# Reading the interface of a PIN domain minibinder

An arginine projects from a helix of the target, a PIN domain-containing protein from Alphaproteobacteria, and meets acidic side chains on an 80-residue minibinder. Elsewhere, the binder's single strand pairs with target strands, while its helices cover hydrophobic patches. All structures and binding outcomes here are computed, not measured.

Target sequence: MWAHGPVEKLSPAARNALLSDDNEVLVSPVCAFEITTKYRIGKLPESEVLAKDFFRYVARAGFLEAPLTIRHAELAGRFAHDHKDPFDRLLIAQALVDDLVIVSNEKLFDDFGVNRLW

Starting binder: QEKEAYIVDLDVLIEMAKEVRKAAKNGDISEDKYENAKVFYALILKAARRRGYLTPEQEKAIEEYSKIIEKYEEKEEKKQ

A model of the two together, with the target as the first chain:
Amino acid sequence: MWAHGPVEKLSPAARNALLSDDNEVLVSPVCAFEITTKYRIGKLPESEVLAKDFFRYVARAGFLEAPLTIRHAELAGRFAHDHKDPFDRLLIAQALVDDLVIVSNEKLFDDFGVNRLW
Amino acid sequence: QEKEAYIVDLDVLIEMAKEVRKAAKNGDISEDKYENAKVFYALILKAARRRGYLTPEQEKAIEEYSKIIEKYEEKEEKKQ
Repeated sequence: MWAHGPVEKLSPAARNALLSDDNEVLVSPVCAFEITTKYRIGKLPESEVLAKDFFRYVARAGFLEAPLTIRHAELAGRFAHDHKDPFDRLLIAQALVDDLVIVSNEKLFDDFGVNRLW
Repeated sequence: QEKEAYIVDLDVLIEMAKEVRKAAKNGDISEDKYENAKVFYALILKAARRRGYLTPEQEKAIEEYSKIIEKYEEKEEKKQ
């Protein structure tokens, strides 16, 4: 079994984008739902601290919240792509509707036509 | 210049949370933890500029990240 733990570094491009005074960095409520759900069902046992108080983590770090709307949810449900992860679909829909760039190492997101930075 | 607006996925948020916990007894600060501390420091400063003040939680966080940054940079200066 490969030891591919959660120690993936941010890419230089992702780190520079987050550091820049010119850029706004947003967090989706979908991330809160995803981490608490996955922790509860045993898929992210290593994320206990984050899952137990994700609101504090976001508030302490000073991220802006990207509100989730009916338009986002409606689009997420309509994607023809076979990728079924509802958390990913909602996040992608937010990015497309609100013209945001997703900071993510997940190349699959490119299939949806979203702008991705890594 | 236009500002860019980024939205981060959960994996990015988890990676950013990987910082030295105070309980680390050897005291060494890895380059990854140094880089993550700088990102959080910048994010908090951006938030404070928008709001006009730091929250008490953010004041504490800034102080913690500043110490991590200073300790790492002092160590690197000694190598030169």

Mutations always refer to the binder. Each variant is built on, and compared with, the baseline, meaning the best design so far.

## The strand and the charged rim

E4Y changes a strand residue whose backbone pairs with target Glu24, and Q58E changes one that hydrogen-bonds to target Ala59 and touches Arg60. What should we expect for binding?

Prediction: Likely comparable to the baseline. Binder Tyr4 keeps the pairing and reaches target Val101, Glu58 loses steady contact, and the binder shifts. Backbone pairing probably depends little on this strand side chain.

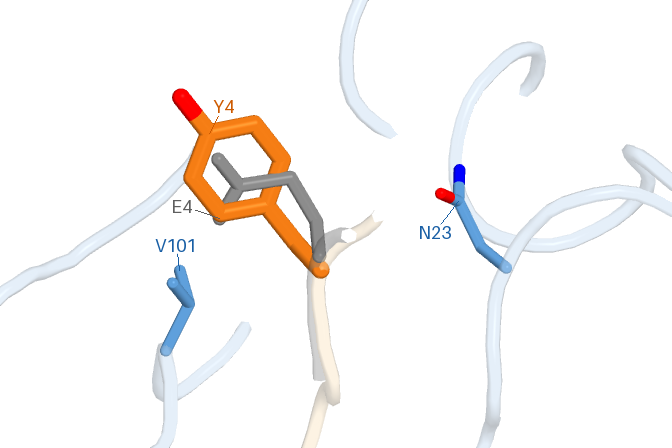
E4Y beside target Asn23 and Val101, with the old side chain gray, the new one orange and target residues blue. In every panel, a dashed line is a polar contact in that particular model; a bond that most other predictions lack is treated as absent in the text.

D32R reverses a charge paired with target Lys9, and A61E replaces an alanine resting against target Arg60. Where does this variant stand?

Prediction: Level with the baseline. The binder shifts, and neither new side chain holds a steady contact, suggesting that the original contacts are dispensable.

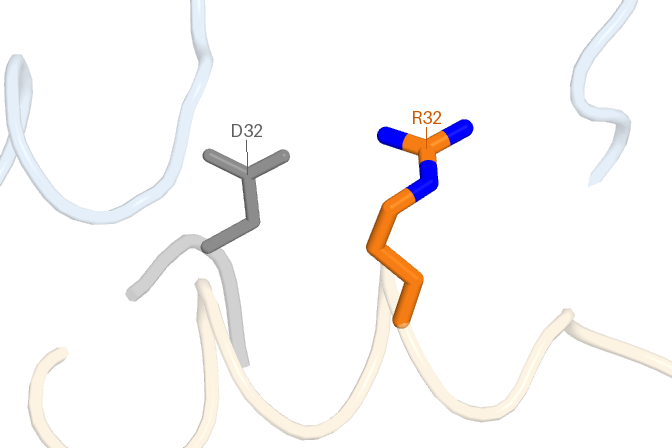
D32R, with the old binder laid onto the new pose.

K3Y alters a loop residue grazing target Asp22 and Glu24, while I7Y enlarges a strand residue nestled among target Leu91, Gln94, Leu100 and Ile102. Is this a gain-of-binding variant?

Prediction: No, it loses binding. Binder Tyr7 adds hydrogen bonds to target Ser28 and Gln94, but binder Leu13 parts from target Tyr57. The bulky ring may fit only at the expense of packing elsewhere.

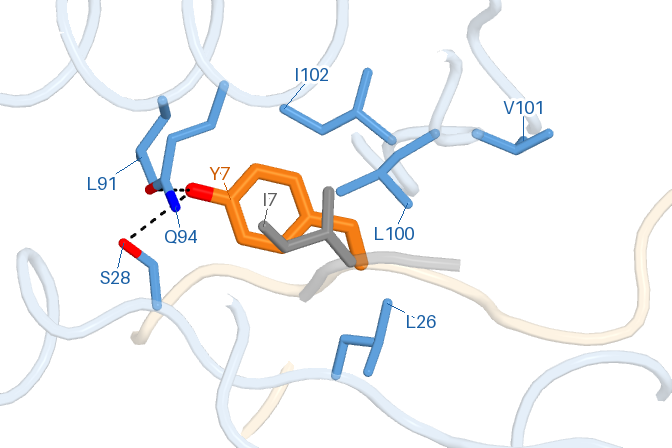
I7Y among target Leu26, Ser28, Leu91, Gln94 and Ile102.

## The helical faces

I14M changes a residue at the fringe of target Ile35, Leu44, Ser47 and Leu50, and E57R replaces the salt-bridge partner of target Arg56 and Arg60. Does the variant bind more tightly?

Prediction: No, binding is weaker. Binder Met14 settles against target Leu44 and Ser47, but Arg57 brings positive charge beside the target arginines, and binder Gln58 loses its contacts. Repulsion is the likely cost.

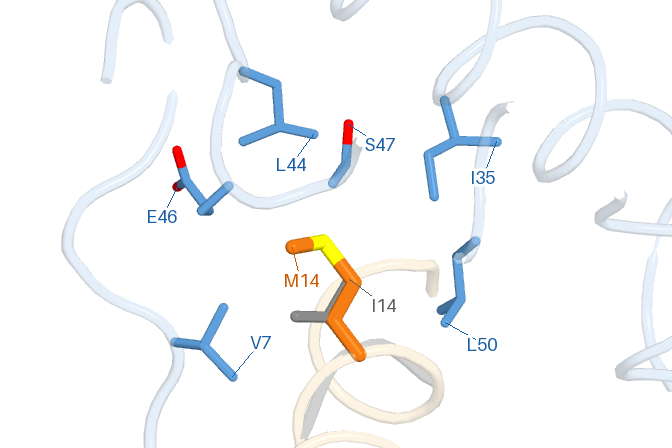
I14M near target Ile35, Leu44, Ser47 and Leu50.

L10F enlarges a leucine lying against target Cys31, Glu34 and Ile35. It comes with L43I, facing target Val25 and Phe63, and I44V, facing target Ala61. What is the expected result?

Prediction: Binding is likely to be greatly impaired. The binder cannot be placed reliably, so no contacts are available to assign the loss among these hydrophobic swaps.

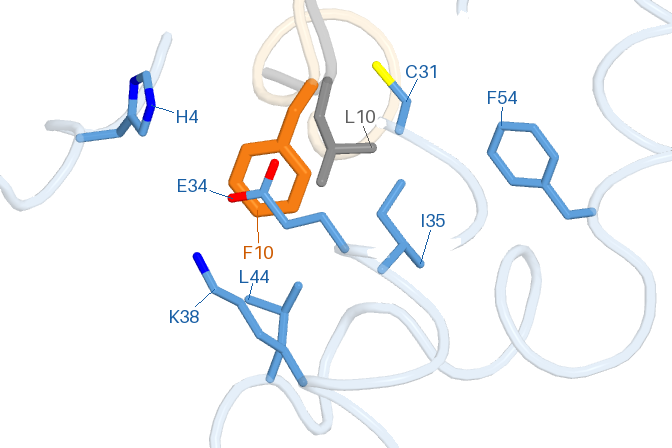
L10F with target Cys31, Glu34, Ile35 and Phe54.

M16Y changes a contact with target Leu18 and Phe63, K18R one with target Val7, and V39I one with target Arg15, Leu18 and Leu19. Where does this combination fall?

Prediction: Behind the baseline. Binder Tyr16 hydrogen-bonds to the backbone of target Leu18, but Arg18 and Ile39 lose their former partners as the binder shifts. The extra bulk may hinder the helices from seating.

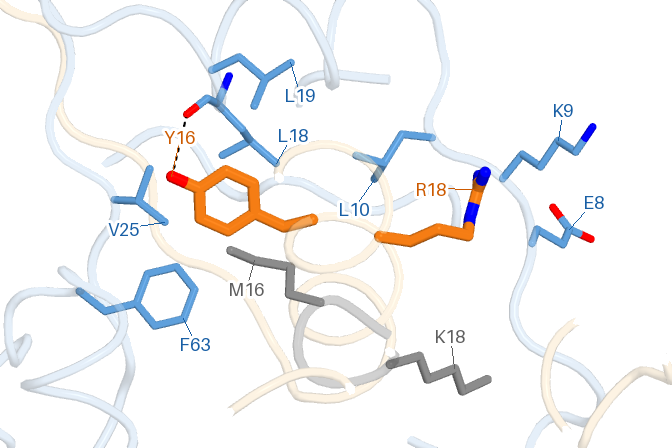
M16Y and K18R with target Glu8, Lys9, Leu18, Leu19 and Phe63.

L43N puts an amide where leucine touches target Val25 and Phe63, and E57D shortens the acid paired with target Arg56 and Arg60. Should this count as a gain?

Prediction: Yes, it gains binding, and both mutations enter the baseline. Binder Asn43 hydrogen-bonds to the backbone of target Leu18 while staying against Phe63. Binder Asp57 keeps the salt bridges and now also rests against target Arg60. Either satisfying a backbone group or fitting the charges more snugly could explain the gain.

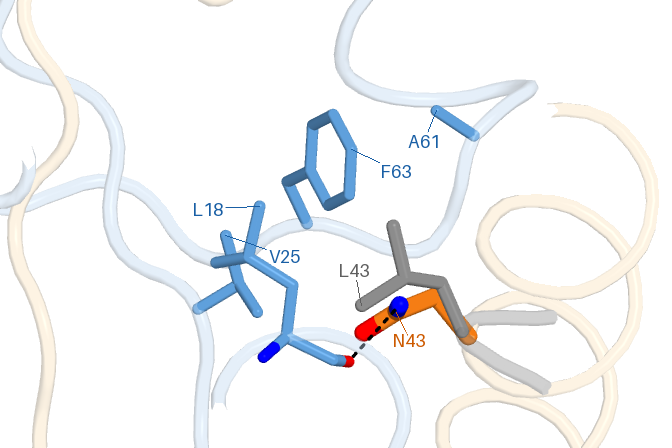
L43N among target Leu18, Val25, Ala61 and Phe63.

## The target's loops and their neighbors

L10M replaces the leucine against target Cys31, Glu34 and Ile35, and K38Q a lysine skimming target Leu19. K46R replaces a lysine that hydrogen-bonds to the backbone of target Leu18, Ser20 and Asn23. Is binding tighter?

Prediction: No, it is much weaker. Binder Arg46 keeps those bonds, but Met10 and neighboring Leu13 both lose target Cys31. Disturbed packing there may contribute, although no mutation is tested alone.

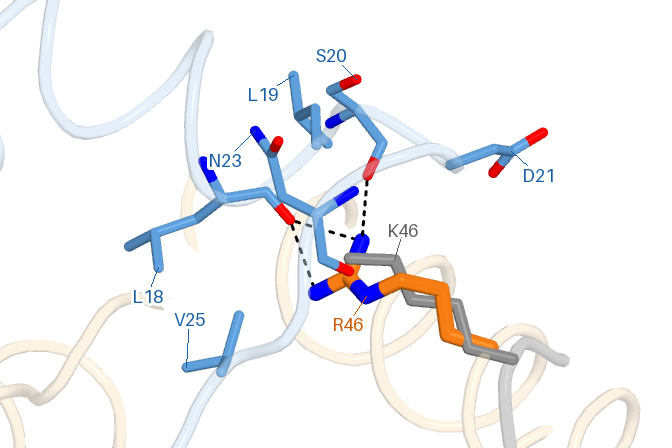
K46R beside target Leu18, Ser20, Asp21 and Asn23.

E4K reverses a charge where the binder's backbone bonds to target Asn23 and Glu24. E15G removes a side chain lying along target Val7, Glu8 and Lys9, and L45R changes one with no stable partner. How should binding respond?

Prediction: It likely improves, and all three mutations are carried forward. Binder Lys4 keeps the backbone bonds, Gly15 only brushes the target loop, and Arg45 stays free. Binder Leu10 now reaches target Phe54. Shedding negative charge near target Glu8 and Glu24 may help, but the contacts do not single out a cause.

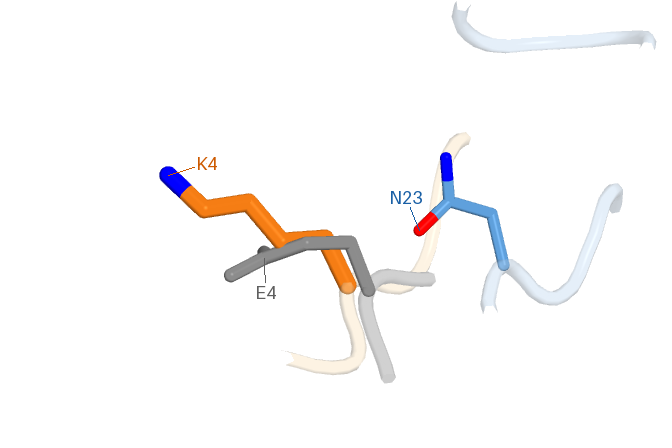
E4K beside target Asn23.

## The hydrophobic center

Y6F removes the hydroxyl from a ring among target Ala17, Val101, Val103 and Leu117. I7V trims the side chain by target Leu91 and Gln94, and L10Q puts a polar group against target Cys31, Glu34, Ile35 and Phe54. Where does this variant place?

Prediction: Behind the baseline. Binder Phe6 preserves its contacts, but Val7 loses target Ser28 and Gln94. Binder Gln10 trades target Cys31 and Phe54 for a hydrogen bond to Glu34, which probably fails to repay the lost packing.

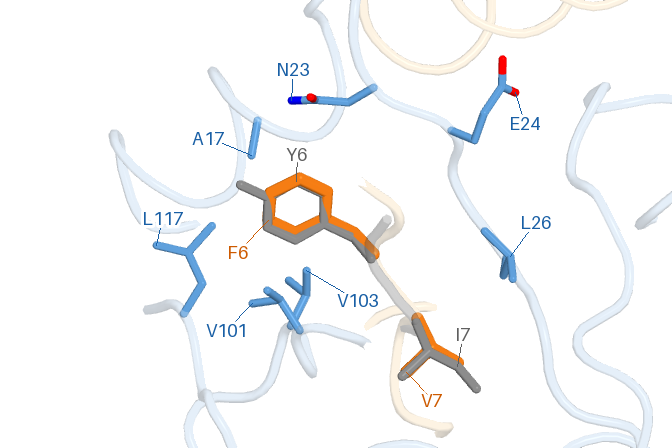
I7V and Y6F with target Ala17, Leu26, Val101, Val103 and Leu117.

L10Q returns at that same patch with A5R, at a position whose backbone pairs with target Val101, and I14L, beside target Pro6 and Ile35. Does this variant gain binding?

Prediction: No, it loses binding. Binder Arg5 bonds to the backbone of target Asp98, and binder Leu14 extends to target Leu44 and Leu50. Yet Gln10 again gives up target Cys31 and Phe54, strengthening the inference that leucine suits this position.

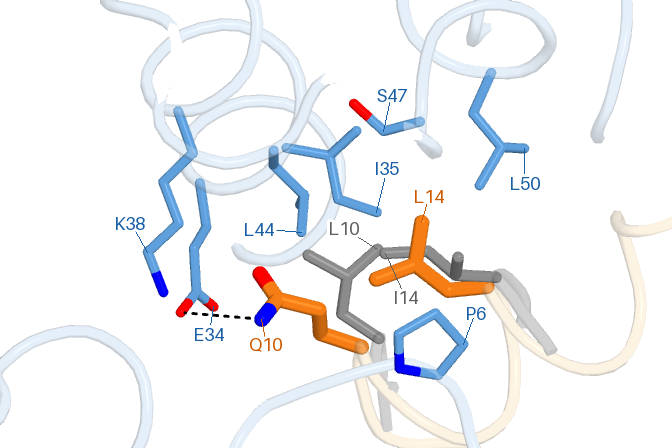
L10Q and I14L near target Pro6, Glu34, Ile35, Leu44 and Leu50.

M16F changes a contact with target Leu10 and Leu18, D32A a glancing one with target Glu8 and Lys9, and E35I a salt bridge with target Arg15. Does the binder hold more tightly?

Prediction: No, binding is weaker. Binder Phe16 leaves target Leu10 for Val7 and Phe63, and binder Ile35 also meets target Val7. Losing the charge pair with Arg15 is a plausible cost, as is fitting a rigid ring in place of methionine.

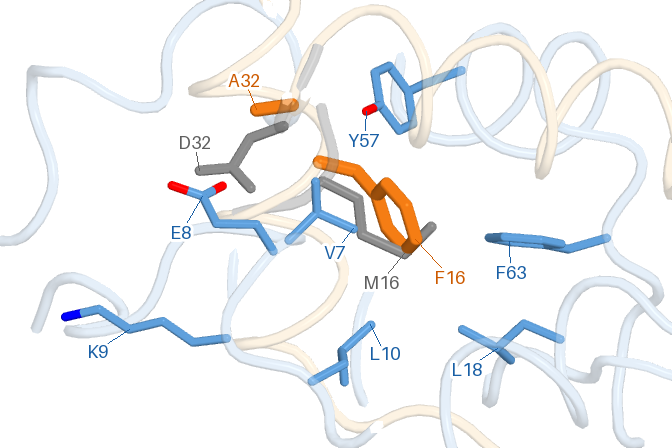
M16F and D32A with target Val7, Glu8, Lys9, Leu18 and Phe63.

M16F, again at target Leu10 and Leu18, now accompanies K46R, at the backbone of target Leu18, Ser20 and Asn23. What outcome is expected?

Prediction: Likely severe impairment. Both new residues keep the old partners, though binder Asn43 loses its bond to target Leu18. The contacts hardly explain so large a drop. Both K46R variants fare very poorly, suggesting that this loop prefers lysine's compact tip to arginine's broad one.

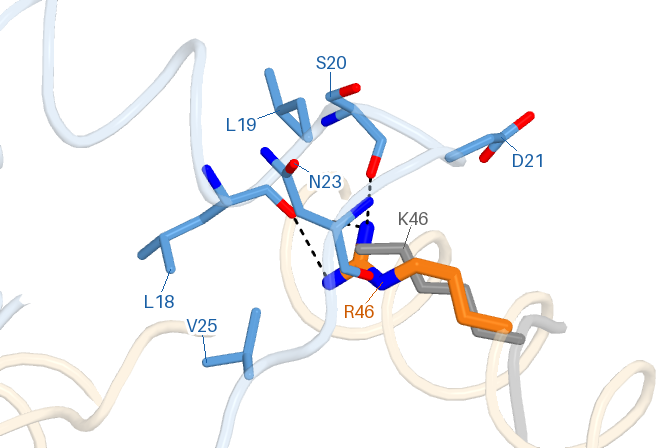
K46R with target Leu18, Leu19, Ser20, Asp21 and Asn23.

## Around target Tyr57 and Arg60

K3R changes a contact with target Asp22, D11V a residue touching target Gly5 and pairing with Val7, and R21L a contact with target Val49 and Tyr57. How does this variant compare?

Prediction: Level with the baseline. Binder Arg3 only grazes target Asn23, Val11 swaps its backbone bond for packing against target Val7, and Leu21 retains target Tyr57. These positions appear tolerant.

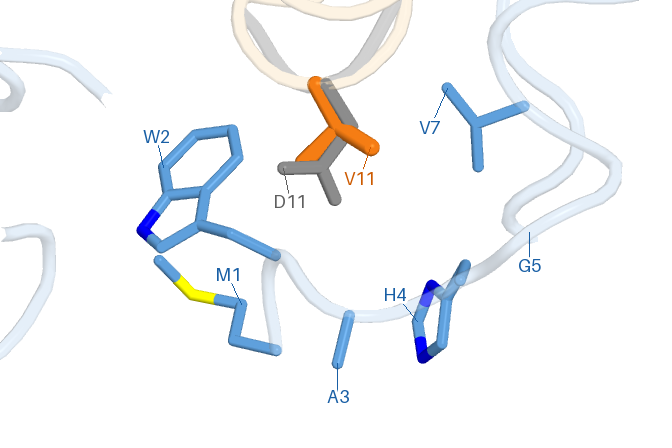
D11V beside target His4, Gly5 and Val7.

F40Y adds a hydroxyl to the ring against target Ala61 and Phe63, and A47L enlarges a residue just reaching target Gly62. Is there a gain in binding?

Prediction: No, the effect is neutral. Binder Tyr40 hydrogen-bonds to target Tyr57, while Leu47 remains peripheral. The new bond may merely replace one made with water.

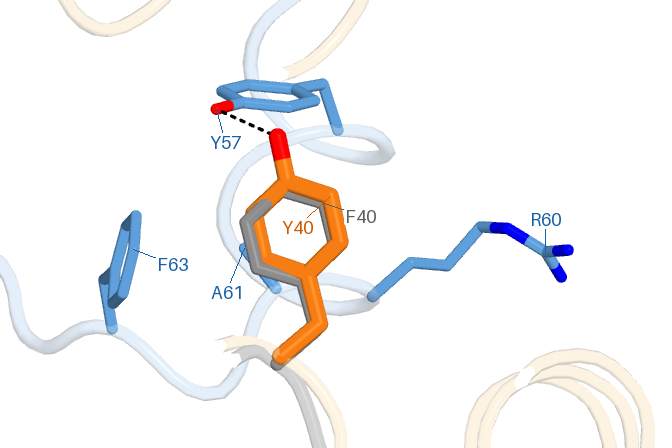
F40Y among target Tyr57, Arg60, Ala61 and Phe63.

I14L reshapes the side chain against target Pro6 and Ile35, and E31R reverses a charge with no lasting target contact. Is binding any tighter?

Prediction: No, it is essentially unchanged. Binder Leu14 adds target Leu50, and Arg31 remains unengaged. Either branched hydrophobic residue seems adequate at position 14.

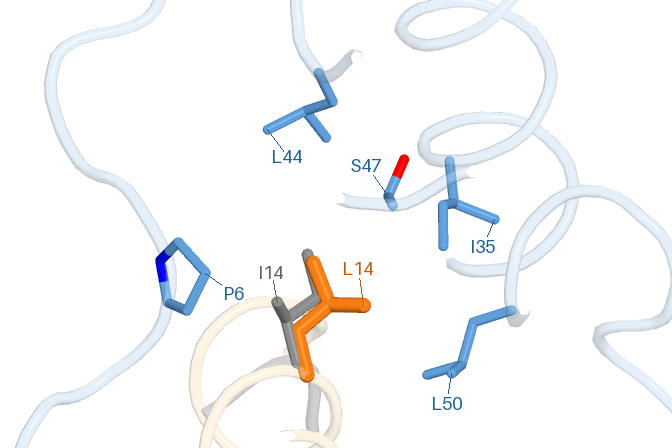
I14L near target Pro6, Ile35 and Leu50.

F40I removes the ring against target Ala61 and Phe63, and Y65F removes the hydroxyl from a tyrosine bonded to the backbone of target Arg60. What should happen to binding?

Prediction: It is likely impaired. Binder Ile40 keeps its partners, but Phe65 disengages, and binder Ala5 loses its pairing with target Val101. The hydroxyl may be an anchor, though the smaller residue at position 40 could also matter.

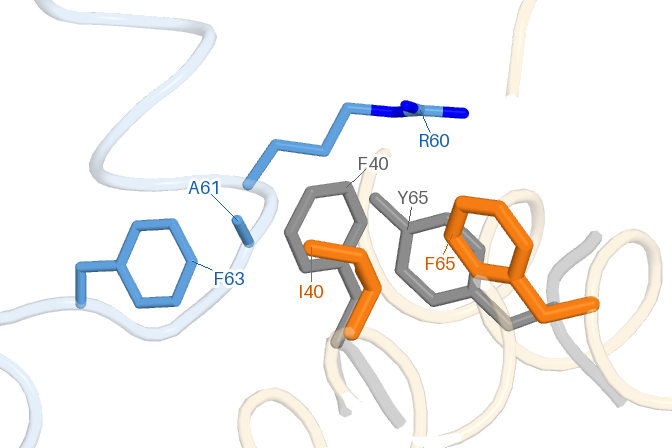
F40I and Y65F with target Arg60, Ala61 and Phe63.

## The whole interface

The best design carries E4K, E15G, L43N, L45R and E57D. It is predicted to bind far better than the starting binder, with a confidently modelled interface.

Final binder: QEKKAYIVDLDVLIGMAKEVRKAAKNGDISEDKYENAKVFYANIRKAARRRGYLTPDQEKAIEEYSKIIEKYEEKEEKKQ

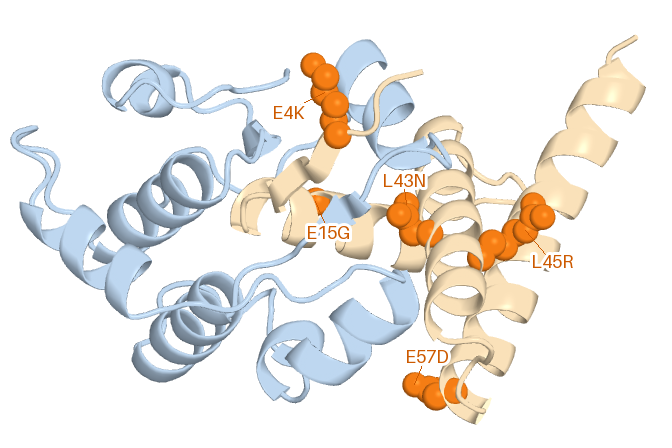
The final complex, with the target pale blue, the binder pale orange and side chains that differ from the start as orange spheres.

The predictions favor a binder whose residues 4 to 9 pair with the target's backbone, with an aromatic ring at 6 and isoleucine at 7. On the first helix, they favor Leu10 and flexible Met16 against hydrophobic patches. Binder Asn43, Lys46 and Tyr65 supply hydrogen bonds to the target backbone, while acids at 35, 57 and 64 meet target arginines.

Judging from mutations made in combination, the changes to avoid are arginine at 46 or 57, tyrosine or valine at 7, rings at 16, replacing Leu10, and stripping the polar groups from 35 or 65. Added contacts alone do not reliably improve predicted binding to this target.